The starting design is an 88-residue minibinder that rests against its target with two helices and a loop near its N-terminus. The target is methylated-DNA--protein-cysteine methyltransferase from Corynebacterium, or possibly one domain of it.

Target sequence: MDHHIRVDTPIGELLLIANEEGLSYVAFADENHAAHTAESTPGETPILIQARTQLDEYFTGQRREFSVPLSLRSGEDLGFRERAQRLLQTIPYGEIRTYGQLATELGSSGAVRAVGSACATNPLPLFVPCHRITRSDGSLGGYRGGLEAKQWLLNLEA

Starting binder sequence: LLREFPPWEAVDGDDPESLERTGDLFVLSYRKLKRKAEEAAAAGEAERAAKLRRYARHMLELAIRYYERAGAGGEVEEFVEELRRELQ

This is the structural model for those sequences.
């Protein structure tokens, strides 16, 4: 059974969803939360409490890495999206990579757009740090939470 | 409707002007979180208010750090001193 909580943060109210295996979704304030809570129950679970605590520590400058379990799609094979998301998890706090750098590590020149799509559909922003990816010219590209939030997070970590 | 400078538009680099704009970003974040904390307190949500105040305090600390990196200047130094008093 999936559970959810809402958490106030400096970048707005986040919706956090978890199952028994881990945190499974994070929605930004401007997203349609009803679509994400239709099959979940409000309530605190040990995983949700841990995630909320770690976000509080992150936003107060006390945490640079998350350790809450994540319920990422797993299966018999690793798809491009899952491989991209695993690679995002390796980008340290305060560091930036480009879409091209990730695409090169994952495949060929056509992978740049697929990296962008993997970032846009990242179920766990912040915890899987797609905000740490920018274009090679320094421009932000995109972010599911909006470019204001992306720049804000990069400044927090700088 | 004309609004205050959007935070994401100008934050790029380590020159004094860019650092001051980043400081402004965090002052604006501080003020927003402080106002939300006051609203939560008025609504009887004491734990939520306390959490929002902790976030606001960290934003204020970040703002001070960015202004100090931007370098000394009369009005900037006076503003930083004002912000430090709010931390106490």
């Amino acid at each position: 059974m999936d559970h959810h909580i809402r958490v106030d943060t400096p970048i707005g109210e986040l919706l956090l969803i978890a199952n028994e295996e881990g945190l499974s979704y994070v929605a930004f304030a401007d997203e349609n939360h009803a679509a994400h809570t239709a099959e979940s129950t409000p309530g605190e679970t040990p995983i949700l409490i841990q995630a909320r605590t770690q976000l509080d520590e992150y936003f107060t400058g006390q945490r640079r890495e998350f350790s809450v379990p994540l319920s990422l799609r797993s299966g018999e094979d690793l798809g491009f999206r899952e491989r991209a998301q695993r690679l995002l998890q390796t980008i340290p706090y305060g560091e930036i990579r480009t879409y091209g750098q990730l695409a090169t590590e994952l495949g060929s020149s056509g992978a740049v757009r697929a990296v962008g799509s993997a970032c846009a559909t990242n179920p766990l922003p912040l915890f899987v740090p797609c905000h740490r990816i920018t274009r090679s010219d320094g421009s932000l590209g995109g972010y599911r939470g909006g470019l204001e939030a992306k720049q804000w997070l990069l400044n927090l970590e700088a | 409707l004309l609004r205050e400078f959007p935070p994401w538009e100008a934050v790029d680099g380590d020159d004094p002007e860019s650092l001051e704009r980043t400081g402004d970003l965090f002052v604006l974040s501080y003020r927003k979180l402080k106002r939300k904390a006051e609203e939560a307190a008025a609504a009887g949500e004491a734990e939520r208010a306390a959490k929002l105040r902790r976030y606001a305090r960290h934003m204020l600390e970040l703002a001070i750090r960015y202004y100090e990196r931007a370098g000394a200047g009369g009005e900037v130094e006076e503003f930083v001193e004002e912000l430090r008093r709010e931390l106490q």

The binder's loop and first helix meet the target helix bearing Q151, W152 and N155. Its second helix lies across target residues D8 to P10 and D56 to G61. All structures and changes in binding described here come from computation, not experiment. Each round mutates the incumbent, the best binder so far, and is judged against it.

## Round 1

Binder L52 packs on target D8, while binder H58 packs on target F59, T60 and G61 and hydrogen bonds to the backbone of the last two. What does L52K/H58I do?

The pair is expected to hurt and is dropped. No reliable pose emerges. Isoleucine cannot make histidine's hydrogen bonds and has a different shape, but the lysine could also be responsible.

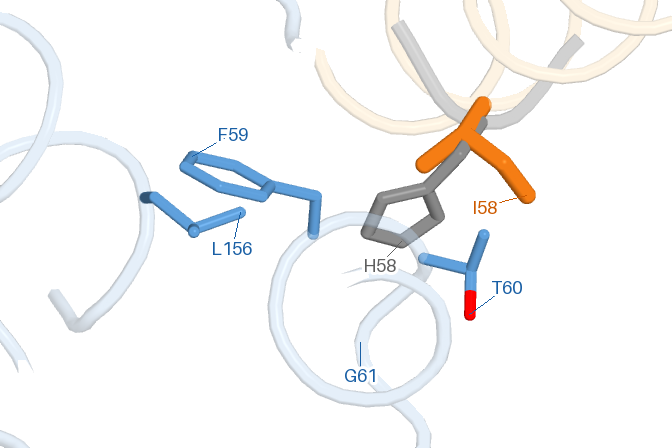
H58I beside target F59, T60, G61 and L156, with the old side chain gray, the new one orange and target residues blue. Here and below, any dashes link polar atoms that lie close in one sampled model; only those that persist from model to model count as bonds in the text.

## Round 2

Binder K51 grazes target V7, D8, R52 and D56, and binder M59 packs on target P10 and W152. How does K51D/M59R fare?

Predicted affinity is lower, so neither is kept. The binder's placement becomes uncertain. Plausibly, aspartate is repelled by the target's aspartates, or arginine brings charge into a nonpolar contact.

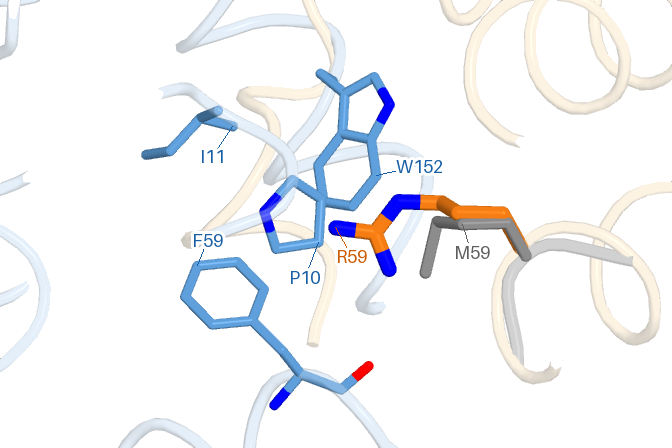
M59R near target P10, I11, F59 and W152, with the variant laid onto the earlier pose.

## Round 3

Binder S29 hydrogen bonds to target W152, and binder R48 forms a salt bridge with target D8. What follows from S29H/R48K?

The predicted effect is negative, and the incumbent stands. Without a trustworthy pose, the cause is open: histidine may be too bulky for serine's place, or lysine may reach the aspartate less well.

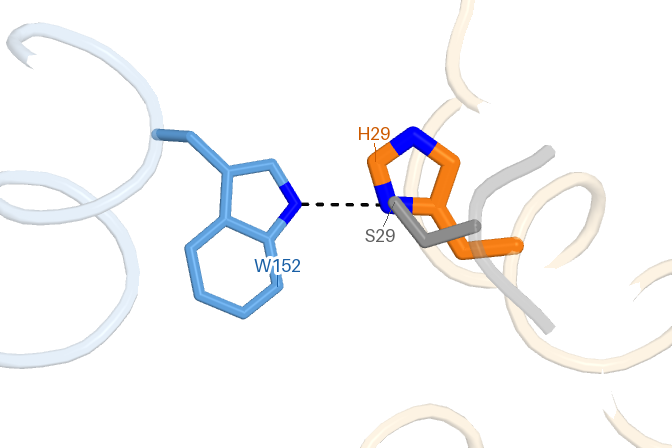
S29H beside target W152.

## Round 4

Binder V11 packs on target Q151, and binder H58 sits against target F59, T60 and G61. What about V11T/H58L?

This combination is expected to hurt and is discarded. It yields no dependable pose. As in round 1, an aliphatic side chain replaces the ring at binder position 58, hinting that a flat shape matters, though neither round isolates it.

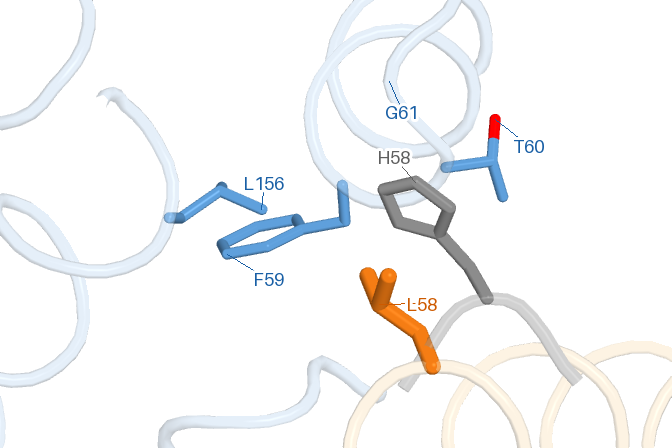
H58L near target F59, T60, G61 and L156.

## Round 5

Binder W8 packs on target L147, E148 and Q151. What happens with W8F?

Predicted affinity is about the same, and tryptophan stays. The pose shifts, with phenylalanine packing on target L140 and Q151. The smaller ring seems to find comparable packing nearby.

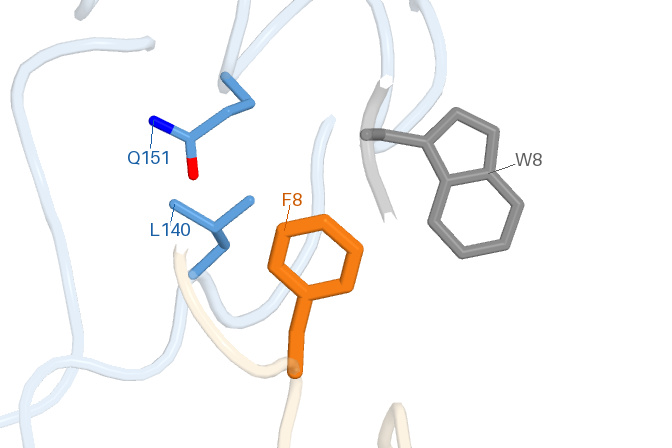
W8F with target L140 and Q151, with the old binder laid onto the new pose.

## Round 6

Binder K51 only brushes target V7, D8, R52 and D56. What is the effect of K51E alone?

The predicted effect is negative, so lysine is retained. The complex can no longer be modelled with confidence. Charge acts without close packing, and glutamate is probably repelled by target D8 and D56, which also fits the aspartate in round 2.

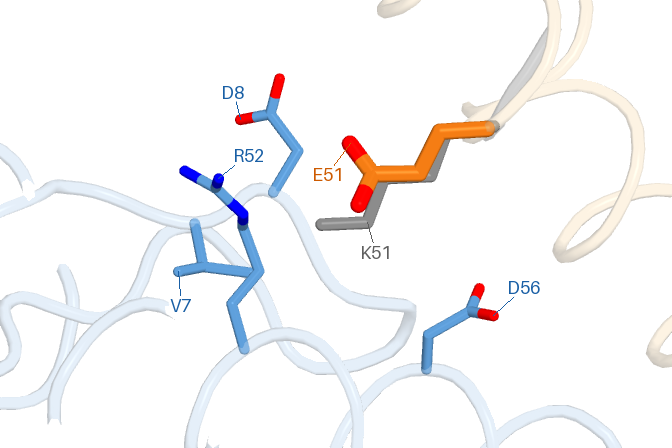
K51E near target V7, D8, R52 and D56.

## Round 7

Binder F26 packs on target W152 and N155, and binder L52 on target D8. Where does F26E/L52Y lead?

Predicted affinity falls, and both mutations are left behind. No clear pose is found. Swapping an aromatic ring for a carboxylate beside the target's tryptophan likely costs nonpolar packing, although the tyrosine's share is unknown.

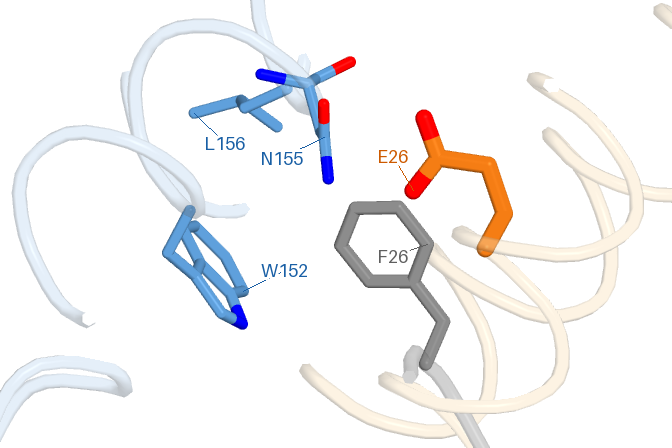
F26E beside target W152, N155 and L156.

## Round 8

Binder V11 rests on target Q151, and binder L25 on target W152 and N155. How does V11N/L25I compare?

The predicted effect is neutral, leaving the incumbent in place. In a shifted pose, asparagine has no stable contact and isoleucine only skims target W152 and N155. The original packing may contribute little, or the shift may compensate.

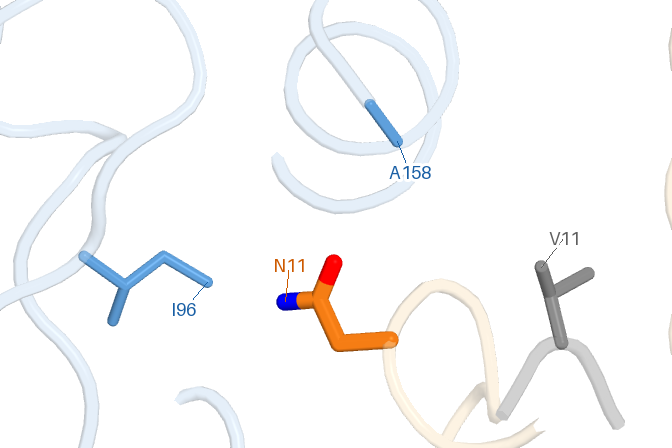
V11N with target I96 and A158, with the old binder laid onto the new pose.

## Round 9

Binder L25 lies against target W152 and N155. What does L25Y bring?

It is expected to hurt and is not adopted. The pose is too uncertain to show why. One possibility is that a broad, rigid ring fits poorly against this stretch of the target helix.

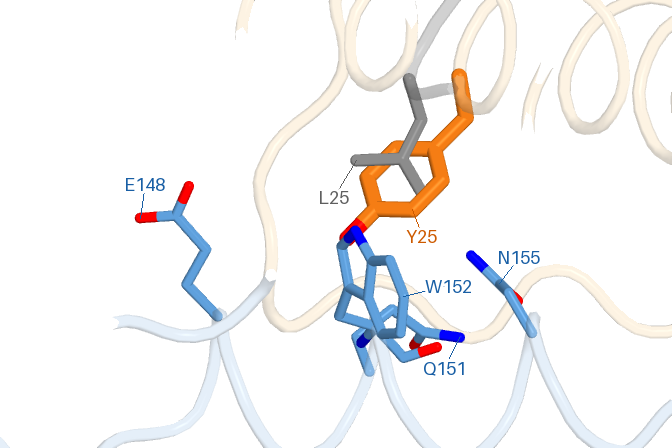
L25Y near target E148, Q151, W152 and N155.

## Round 10

Binder H58 packs on target F59, T60 and G61, with hydrogen bonds to the backbone of T60 and G61. How does H58F fare?

Predicted affinity is higher, and this variant becomes the incumbent. Phenylalanine gives up the hydrogen bonds but keeps the packing and reaches target L156, which binder F26 now contacts too. A flat, nonpolar ring apparently suits this patch better than a polar one. Its shape may be what isoleucine and leucine lacked.

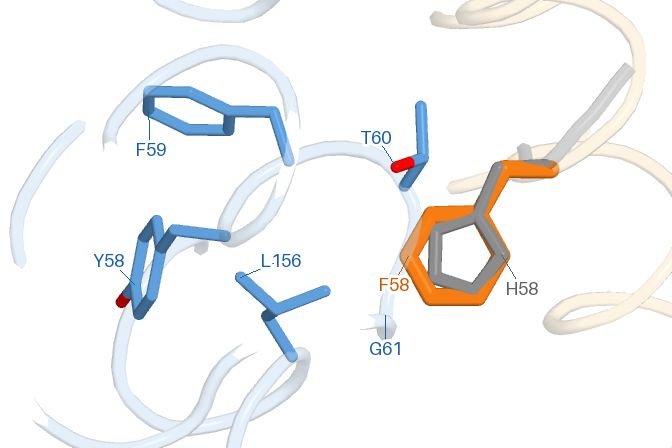
H58F with target Y58, F59, T60, G61 and L156.

## Round 11

In the new incumbent, binder W8 still packs on target L147, E148 and Q151. What does W8F do in this setting?

The predicted effect is again neutral, and the mutation is not kept. Phenylalanine packs on target E148 and Q151, while binder L52 loses its contact with target D8. Either aromatic ring seems adequate here.

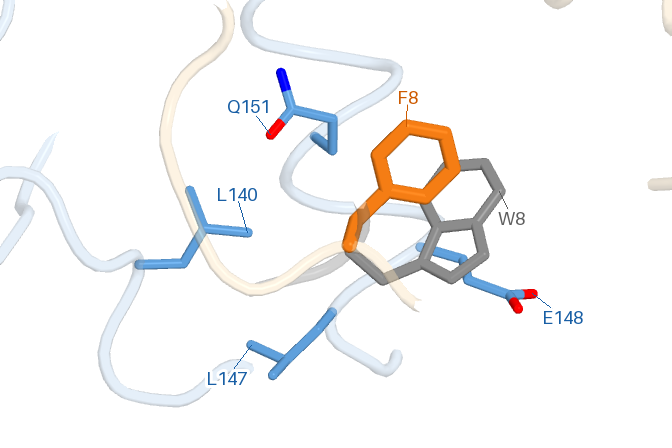
W8F near target L140, L147, E148 and Q151.

## Round 12

Binder A10 lightly touches target G138, S139, L140 and Q151, and binder F26 packs on target W152, N155 and L156. What comes of A10L/F26L?

Predicted affinity is much lower, and the pair is rejected. No credible pose remains. Losing the ring at binder position 26 is a reasonable suspect, as in round 7, but the leucine in the loop cannot be cleared.

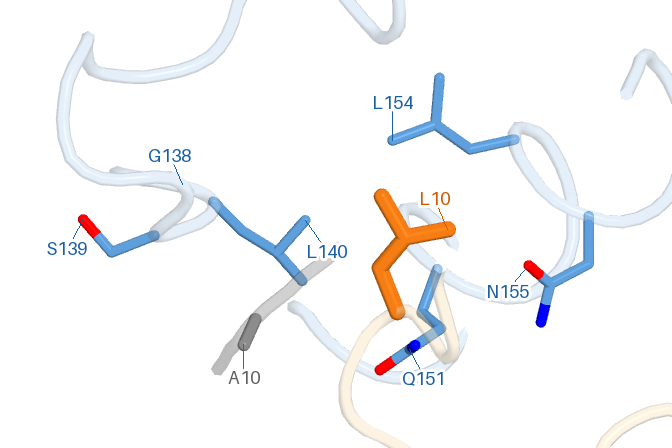
A10L near target G138, S139, L140 and Q151, with the variant laid onto the earlier pose.

## Round 13

Binder Y55 packs on target T9, P10, D56, F59 and T60, and hydrogen bonds to target D56 and the backbone of D8. Binder F58 packs on target F59, T60, G61 and L156. What is the result of Y55R/F58E?

The predicted effect is strongly negative, so both rings stay. The binder has no well-defined placement. Charged side chains probably cannot replace the packing around target F59, though the cost of each is unknown.

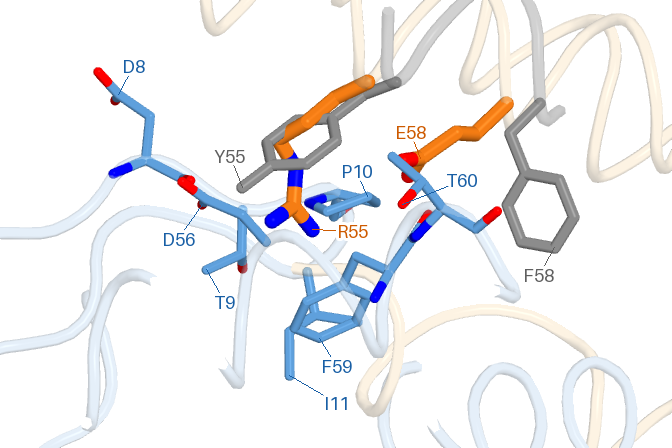
Y55R/F58E near target D8, T9, P10, D56, F59 and T60, with the variant laid onto the earlier pose.

## Round 14

Binder Y55 bridges the target's D8 to P10 stretch and its D56, F59 and T60, while binder L62 just grazes target L156. How does Y55R/L62I turn out?

It is expected to hurt badly and is set aside. Again the pose is unreliable. Y55R recurs beside a far milder partner, which suggests, without proving, that tyrosine's blend of packing and hydrogen bonding is hard to replace.

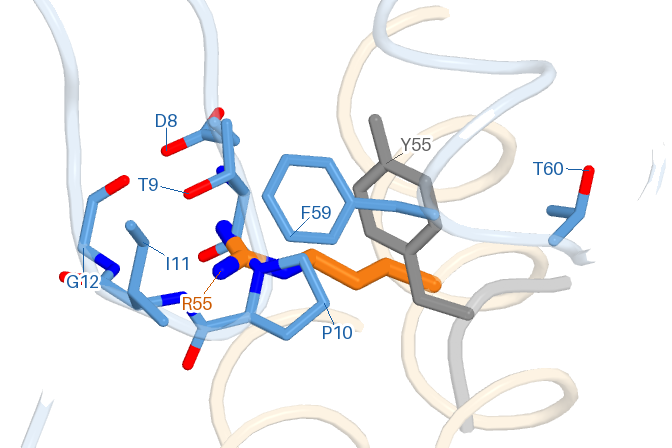
Y55R near target D8, T9, P10, F59 and T60, with the variant laid onto the earlier pose.

## Round 15

Binder W8 packs on target L147, E148 and Q151, and binder L25 on target W152 and N155. What does W8F/L25R do?

The pair is expected to help, and both mutations enter the incumbent. Phenylalanine packs on target L147 and E148, and arginine hydrogen bonds to target Q151. Binder D12, L62 and Y66 gain packing on target Q151, L156 and N155 respectively, while binder L52 leaves target D8.

Since W8F alone was neutral, arginine is the likelier source of the gain, perhaps because its long, flexible side chain reaches a polar partner. The two may also cooperate.

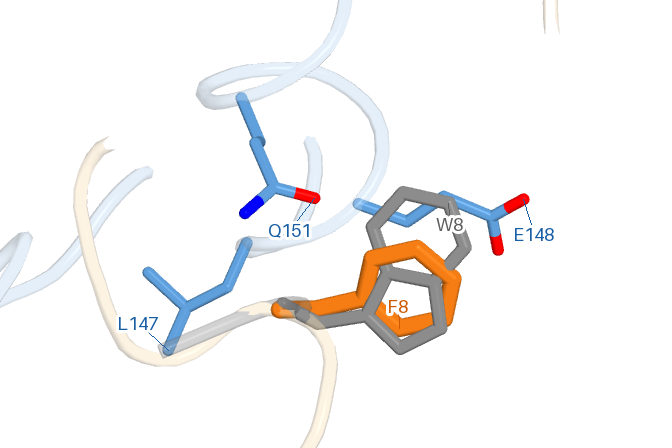
W8F with target L147, E148 and Q151.

## Round 16

Binder R25 hydrogen bonds to target Q151, and binder R48 pairs with target D8. What happens with R25Q/R48A?

Predicted affinity is lower, so both arginines remain. Glutamine only brushes target E148, and alanine makes no lasting contact. Losing the hydrogen bond and the salt bridge probably explains the drop, in unknown proportions.

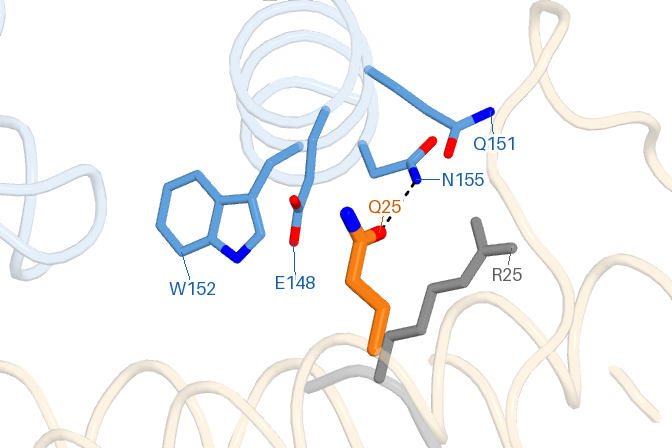
R25Q near target E148, Q151, W152 and N155.

## Round 17

Binder L33 packs on target P10. What is the effect of L33Y?

The predicted effect is large and negative, and leucine is kept. Tyrosine still packs on target P10, but binder F26 loses target L156 and binder S29 loses its hydrogen bond to target W152. The extra bulk may nudge the first helix out of position.

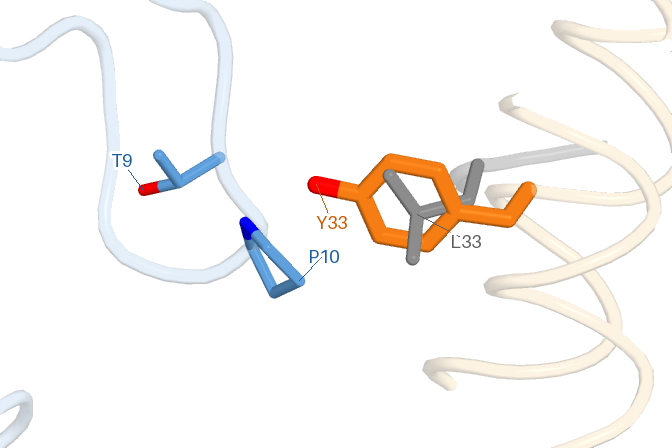
L33Y beside target T9 and P10.

## Round 18

Binder P6 has no steady contact with the target, and binder A10 hydrogen bonds through its backbone to target Q151. How does P6S/A10F fare?

Predicted affinity is higher, and both mutations are carried forward. Serine likewise makes no steady contact, while phenylalanine keeps the backbone bond and adds packing on target G138 and S139. A ring lying against that target loop is a plausible explanation, but removing proline could also reshape the binder's loop, and neither was tried alone.

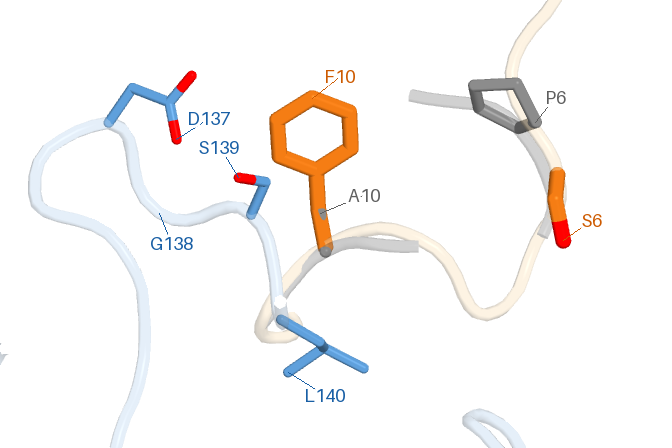
A10F/P6S with target D137, G138, S139 and L140.

## What the target wants

The best design overall carries P6S/W8F/A10F/L25R/H58F. Its predicted affinity is much higher than that of the start, and its interface is modelled with confidence.

Final binder sequence: LLREFSPFEFVDGDDPESLERTGDRFVLSYRKLKRKAEEAAAAGEAERAAKLRRYARFMLELAIRYYERAGAGGEVEEFVEELRRELQ

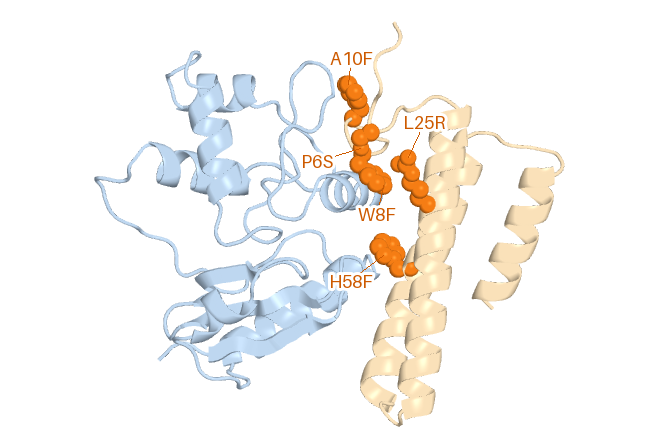
The final complex, with the target pale blue, the binder pale orange and side chains that differ from the start as orange spheres.

The predictions favor aromatic rings at binder positions 26, 55 and 58, covering target P10, F59, W152 and L156. The evidence is cleanest for phenylalanine at 58. Tyrosine at 55 adds hydrogen bonds to its packing. Around these rings, the favored design keeps nonpolar M59 and L62, a small S29 bonding to target W152, and leucine at 33.

At the polar edges, the predictions favor positive charge at binder positions 48 and 51, which end up in salt bridges with target D8 and D56 respectively, and a long hydrogen-bond donor at 25 that reaches target Q151. In the binder's loop, either tryptophan or phenylalanine serves at 8, and phenylalanine at 10 is favored together with S6. In the final model, binder E9 and V11 also form backbone hydrogen bonds with target L140 and G138.

The clearest things to avoid, according to the predictions, are an acidic side chain at binder position 51 and tyrosine at 25 or 33. Paired mutations also argue, less directly, against giving up the rings at 26, 55 and 58 for charged or aliphatic side chains.